# Designing a minibinder against a DUF3617 family protein

The target is a DUF3617 family protein from Hyphomicrobiales.

Target sequence: MMRRPLALLVLMAAPTLAQAAGGPLDGNYGNKEGCIYARTGDSSGADDFFLLTKEALTTSVAACEIKKIGKTHGDTTDVTFSCQAEGEDSGGDIAGKVIRTGKDAVKVTMGDGSSYGPYKRCK

Starting binder: PPAGLTKREAIFYFLAQQLVKRLQREGKPVDEEAAERFADRFGFSDEIRELFYRMVREALAAQ

All structures and binding changes here are computed predictions, not measurements.

## Contacts across the binder's helices

Round 1. Is Lys21Arg/Arg41Met likely to gain or lose affinity? Lys21 in helix 1 rests on target Ser44, and Arg41 in helix 2 forms a salt bridge with target Glu86.

Prediction: Likely neither, so the starting design remains the template. Arg21 forms a salt bridge with target Asp42, while Met41 finds no lasting partner. The gain and loss may cancel.

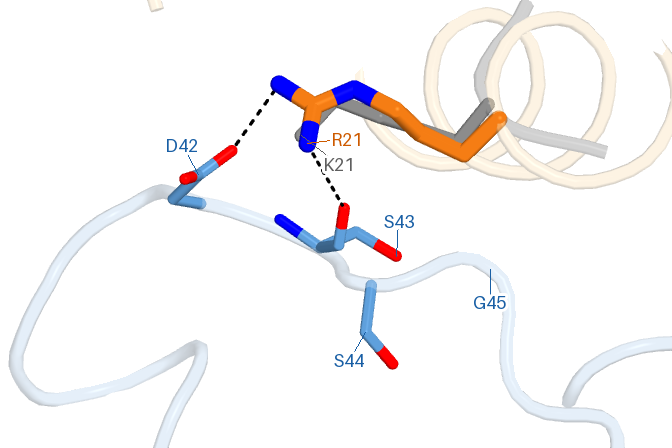
Lys21Arg near target Asp42, Ser43 and Ser44, with the old side chain gray, the new one orange and target residues blue. Dashes in these pictures mark polar contacts in a single prediction; the text counts only contacts that most of the models share.

Round 2. Does binding rise after Ile48Gln? Ile48 in helix 3 only grazes target Gln84.

Prediction: Yes, it rises, and this becomes the template. Gln48 is just as peripheral, so its own contacts don't explain the gain. Elsewhere, binder Gln17 picks up a hydrogen bond to target Asp42.

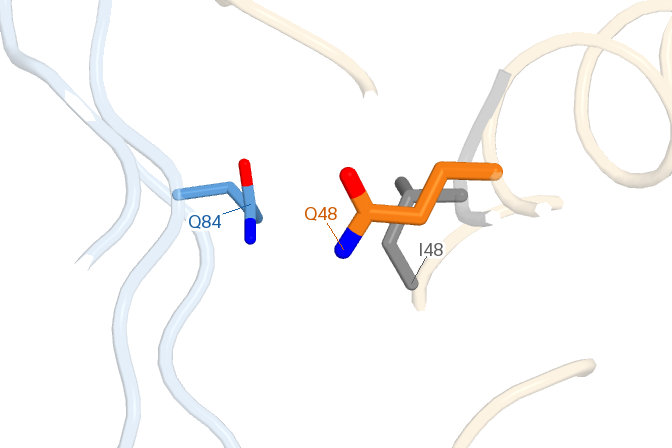
Ile48Gln beside target Gln84.

Round 3. Does Ile11Thr/Arg25Met help or harm binding? In helix 1, Ile11 sits against target Ala56 and Glu65, and Arg25 hydrogen-bonds to the backbone of target Gly45.

Prediction: It harms, and the binder has no reliable placement. Lost nonpolar bulk or the lost hydrogen bond could be responsible.

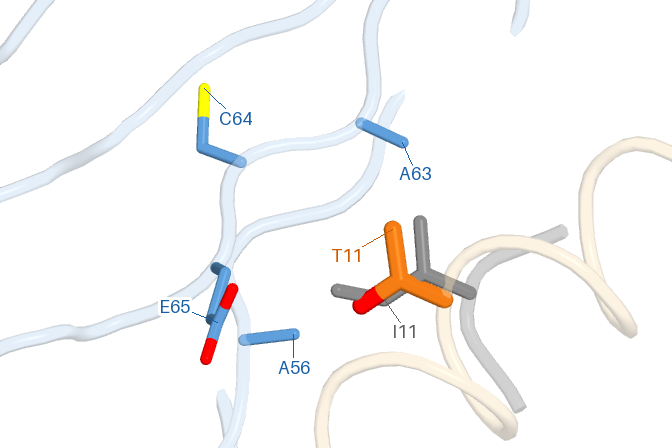
Ile11Thr near target Ala56, Ala63 and Glu65.

Round 4. Is Arg22Glu/Arg41Glu likely to gain or lose affinity? Arg22 in helix 1 pairs with target Asp47, and Arg41 with target Glu86.

Prediction: Likely to lose a great deal, with the binding mode unresolved. Both mutations put negative charge beside an acid, probably turning attraction into repulsion.

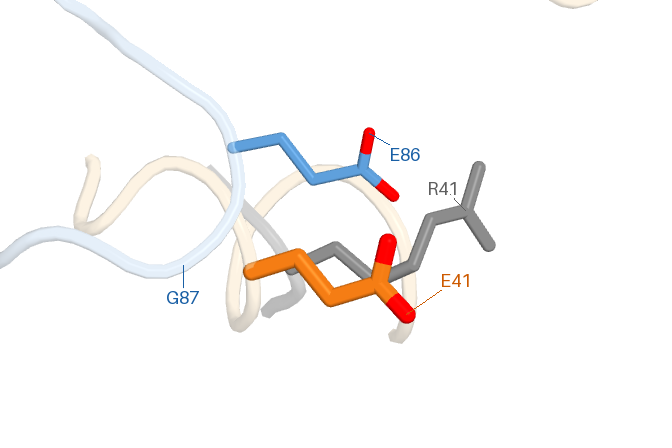
Arg41Glu near target Glu86 and Gly87.

## The target's patch around Val61

Round 5. Does binding rise after Phe42Ala/Gln48Arg? Phe42 in helix 2 lies on target Val61, Gln84, Ala85 and Glu86, while Gln48 brushes target Gln84.

Prediction: No, it falls, and the docking is uncertain. Alanine probably leaves the patch uncovered, though Arg48 may share the blame.

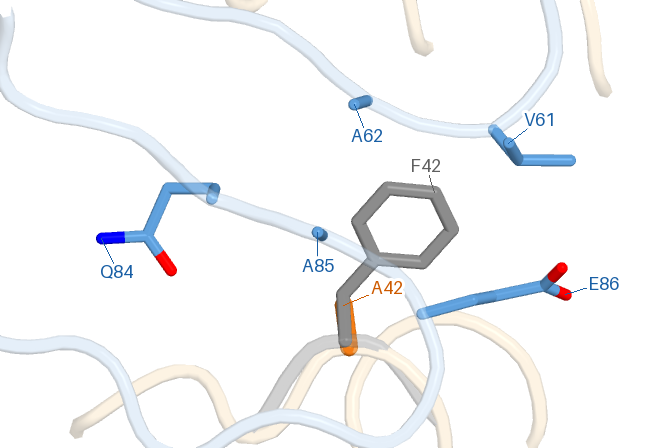
Phe42Ala laid onto the earlier design's pose, near target Val61 and Gln84 to Glu86.

Round 6. Does Phe42Leu help or harm? It replaces the ring covering that patch with a smaller, branched side chain.

Prediction: It harms, leaving no dependable pose. In this template, leucine may fill the space less well.

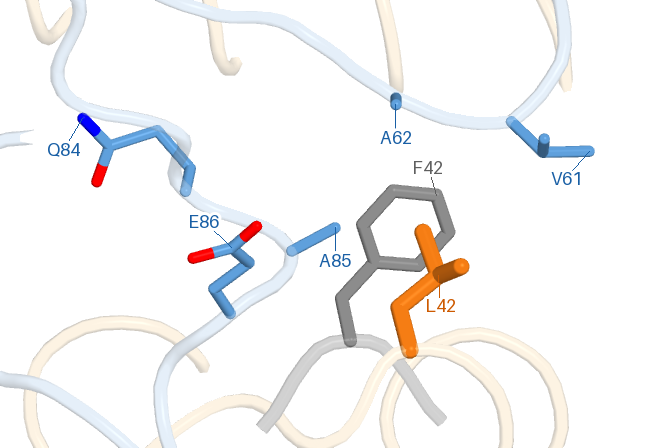
Phe42Leu near target Val61, Ala85 and Glu86.

Round 7. Is Lys21Arg/Phe42Leu likely to gain or lose affinity? Lys21 touches target Ser44 and the Ser43 backbone, and Phe42 covers the Val61 patch.

Prediction: Likely to lose. The placement is again doubtful, and Arg21 does not appear to make up for the leucine.

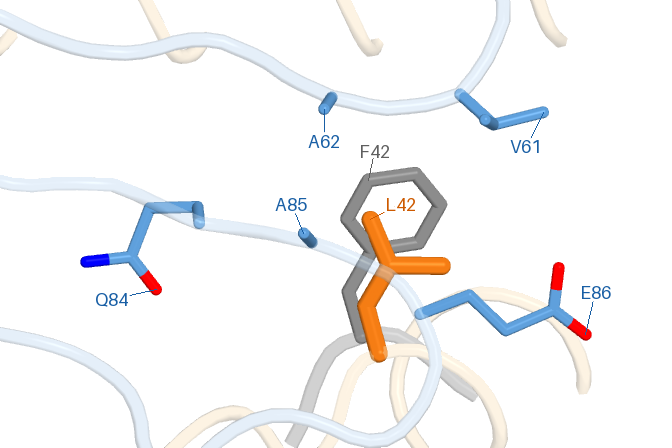
Phe42Leu, from the variant with Lys21Arg, near target Val61 and Ala85.

Round 8. Does binding rise after Phe14Met/Phe42Leu? Phe14 in helix 1 contacts target Tyr37, Ser43, Phe49 and Thr58, while Phe42 lies on the Val61 patch.

Prediction: Yes, sharply, giving a new template. Met14 trades target Ser43 for Leu51, and Leu42 holds target Val61, Ala85 and Glu86. Since Phe42Leu alone does worse, Met14 makes the difference here, perhaps because its flexible chain seats helix 1 better. Whether it needs Leu42 is untested.

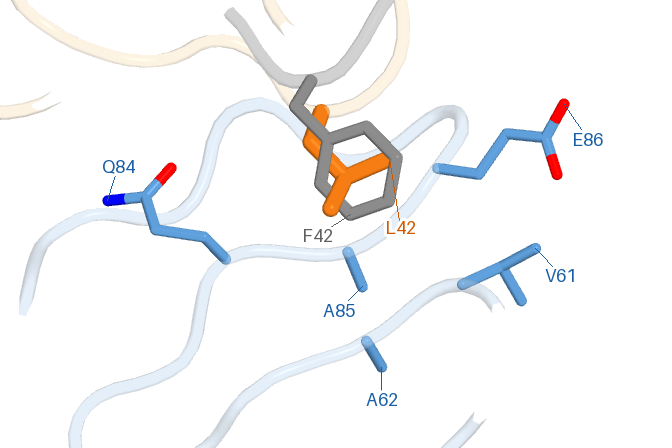
Phe42Leu, from the variant with Phe14Met, near target Val61, Ala85 and Glu86.

## The target's acidic and serine-rich loops

Round 9. Does Arg41Val/Phe44His help or harm? Arg41 pairs with target Glu86, and Phe44, in the loop after helix 2, leans on target Gln84.

Prediction: It harms badly. His44 still reaches target Gln84, but Val41 makes no stable contact, so the missing salt bridge is a plausible cause.

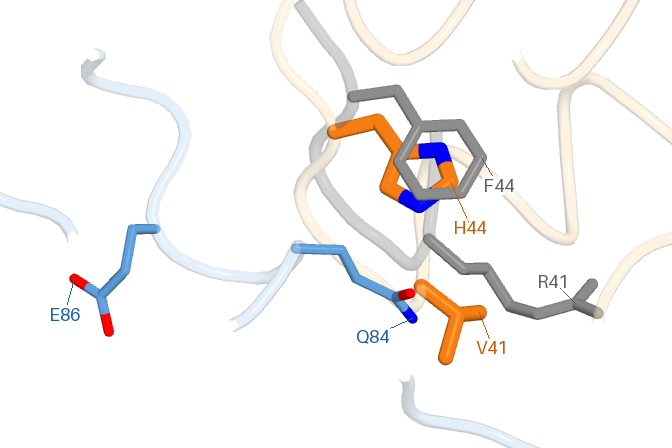
Arg41Val/Phe44His near target Gln84 and Glu86.

Round 10. Is Arg8Ser/Arg41Phe likely to gain or lose affinity? Arg8 in helix 1 skims target Glu65, and Arg41 pairs with target Glu86.

Prediction: Likely to lose. Ser8 has no regular partner, and Phe41 turns to target Val61. That packing apparently cannot repay the loss of positive charge near these acids.

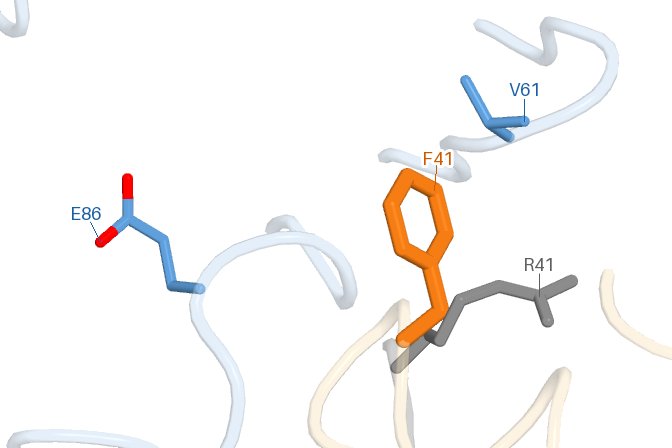
Arg41Phe near target Val61 and Glu86.

Round 11. Does binding rise after Gln18Glu/Leu42Met? Gln18 in helix 1 rests on target Phe49, and Leu42 on target Val61, Ala85 and Glu86.

Prediction: No, it falls steeply. Glu18 hydrogen-bonds to target Ser43 and Gly45, but binder Gln17 loses its bonds to target Asp42 and the Ser43 side chain. Met42 leaves target Ala85 and Glu86 for Ala62. Either shift, or the added negative charge, could be costly.

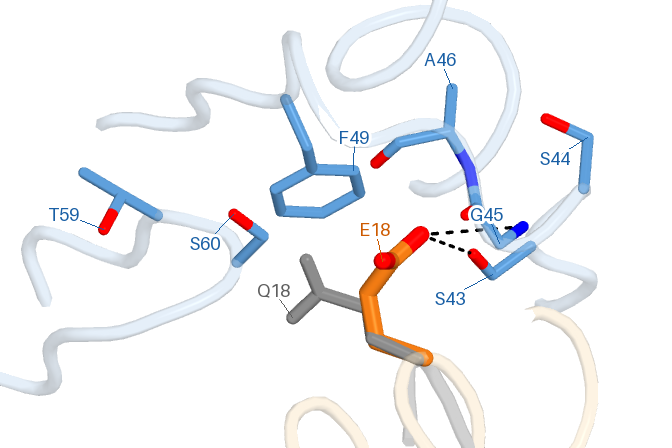
Gln18Glu near target Ser43, Gly45 and Phe49.

Round 12. Does Tyr13His/Arg41Gln help or harm? Tyr13 in helix 1 makes slight contact with target Tyr37, and Arg41 pairs with target Glu86.

Prediction: It harms greatly, and no clear pose emerges. Neutral glutamine cannot form the salt bridge, though His13 may also contribute.

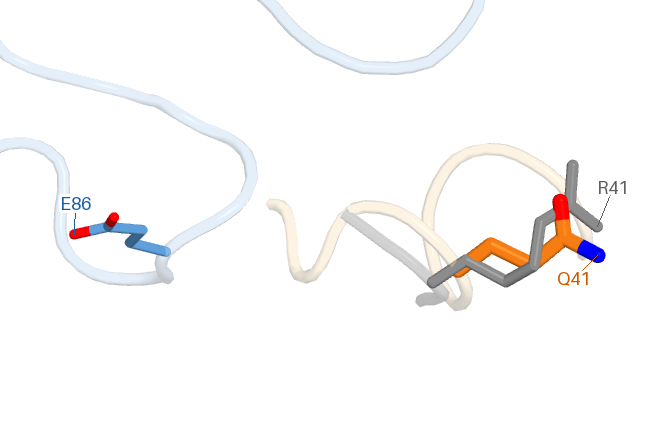
Arg41Gln beside target Glu86.

Round 13. Is Arg22Met likely to gain or lose affinity? In this template, Arg22 lies against target Gly45.

Prediction: Likely to lose heavily, with the placement uncertain. Methionine keeps a long chain but no charge, suggesting that positive charge near target Asp47 matters even without a steady salt bridge.

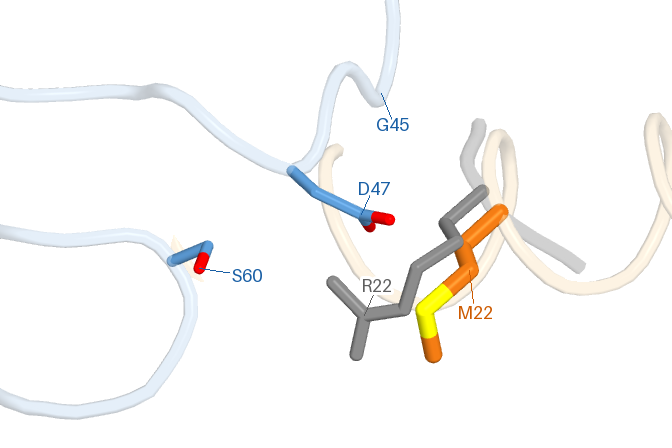
Arg22Met near target Gly45, Asp47 and Ser60.

Round 14. Does binding rise after Lys21Glu/Leu42Phe? Lys21 now forms a salt bridge with target Asp42, and Leu42 occupies the Val61 patch.

Prediction: No, it drops sharply, without a trustworthy pose. Glu21 probably repels target Asp42, and the restored ring's effect cannot be separated from that.

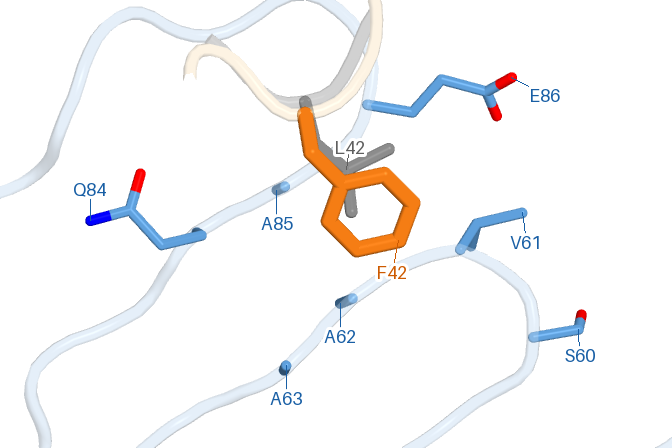
Leu42Phe near target Val61, Ala85 and Glu86.

## The binder's loop and the length of helix 1

Round 15. Does Arg22Lys/Gly43Tyr help or harm? Arg22 lies against target Gly45, and Gly43 in the loop hardly reaches target Gln84.

Prediction: It helps, and becomes the template. Lys22 forms a salt bridge with target Asp47. Tyr43 spreads over target Gly87, Glu88 and Asp89, and its backbone hydrogen-bonds to target Gln84. The charge pair, the wider interface or both may account for the gain.

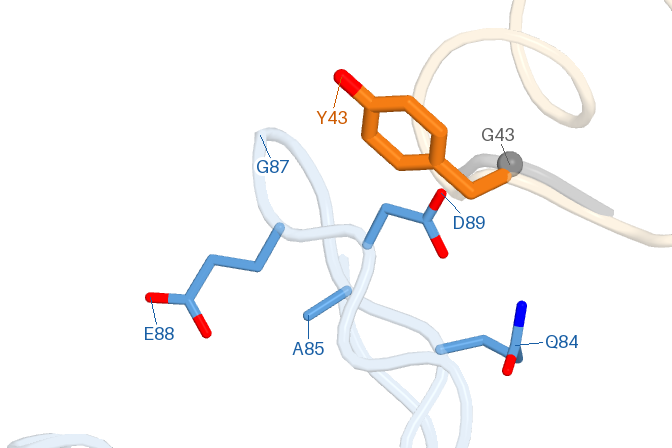
Gly43Tyr near target Gln84, Gly87, Glu88 and Asp89.

Round 16. Is Met14Pro/Arg25Lys likely to gain or lose affinity? Met14 nestles among target Tyr37, Phe49, Leu51 and Thr58, while Arg25 grazes target Ser44 to Ala46.

Prediction: Likely to lose. Lys25 stays marginal, and Pro14 misses target Phe49 and Leu51. Proline's short reach and tendency to bend helices make it the likelier cause.

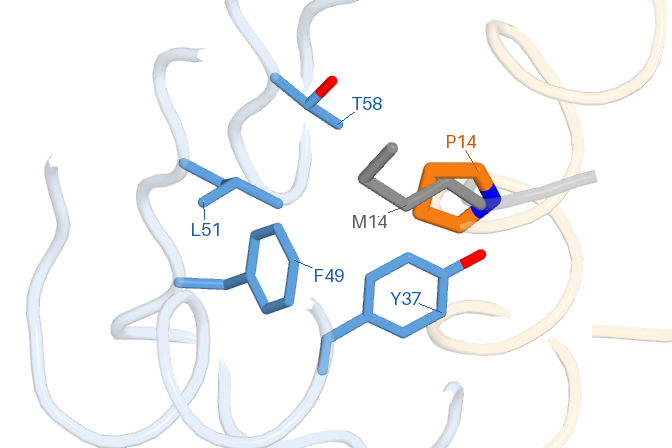
Met14Pro among target Tyr37, Phe49, Leu51 and Thr58.

Round 17. Does binding rise after Lys7Val/Leu42Asn? Lys7 in helix 1 pairs with target Glu65 and hydrogen-bonds to the target's Ile66 backbone. Leu42 covers the Val61 patch.

Prediction: No, it falls a long way. Val7 still touches target Glu55 and Glu65 but loses the polar bonds, and polar Asn42 scarcely meets the patch. Both losses probably count.

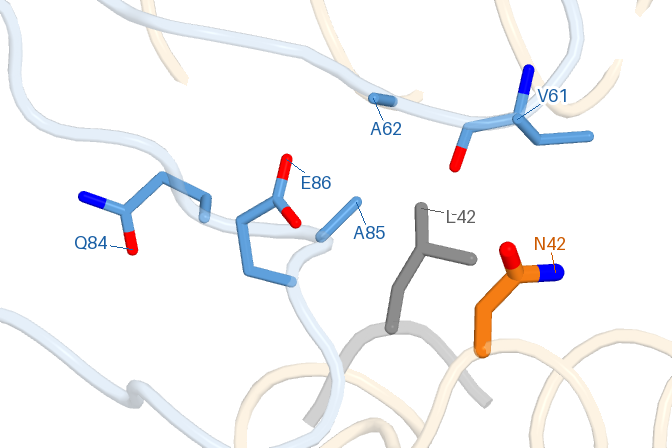
Leu42Asn near target Val61, Ala85 and Glu86.

Round 18. Does Gln17Asn/Lys21Arg help or harm? Gln17 in helix 1 touches target Tyr37 and hydrogen-bonds to target Gly41, Asp42 and Ser43. Lys21 pairs with target Asp42.

Prediction: It helps, and is carried forward. Asn17 keeps those partners except Gly41, while Arg21 keeps the salt bridge and lies along target Ser43 and Ser44. Together they may fit this loop more snugly, but neither is tested alone.

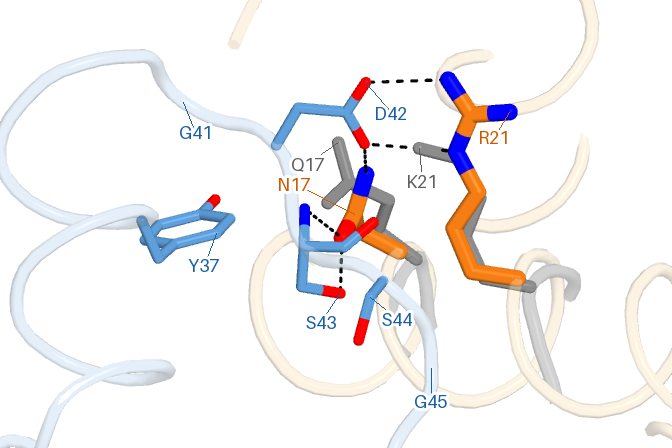
Gln17Asn/Lys21Arg near target Tyr37, Asp42, Ser43 and Ser44.

## The interface as a whole

The best design comes from round 18 and carries Phe14Met/Gln17Asn/Lys21Arg/Arg22Lys/Phe42Leu/Gly43Tyr/Ile48Gln. It is confidently placed and predicted to bind far better than the start.

Final binder: PPAGLTKREAIFYMLANQLVRKLQREGKPVDEEAAERFADRLYFSDEQRELFYRMVREALAAQ

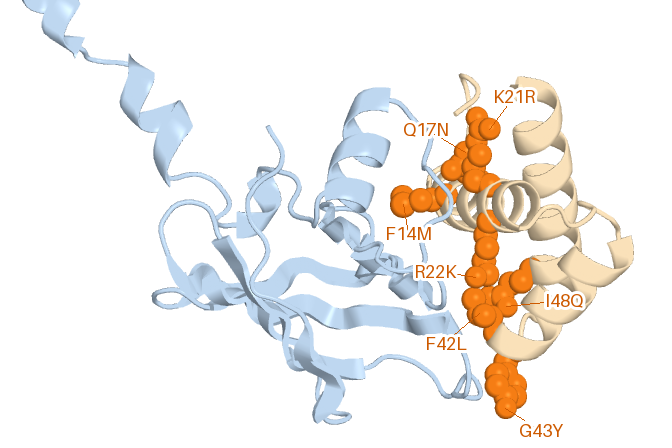
The final complex, with the target pale blue, the binder pale orange and side chains that differ from the start as orange spheres.

The predictions favor nonpolar anchors ringed by positive charge. Binder Met14 fills the pocket at target Tyr37, Phe49, Leu51 and Thr58, and Ile11 rests on target Ala56. Leucine at binder position 42 suits the Val61 patch, but succeeds only alongside Met14.

Around these anchors, binder Lys7, Arg21, Lys22 and Arg41 meet target Glu65, Asp42, Asp47 and Glu86, respectively. An amide at binder position 17 bonds to target Asp42 and Ser43, and Tyr43 extends the binder over target Gly87 to Asp89.

The predictions disfavor acids at binder positions 18, 21, 22 and 41, proline at 14, and small or polar side chains at 11 and 42, although this evidence comes from paired mutations. The clearest warning is against removing the positive charge at binder position 22.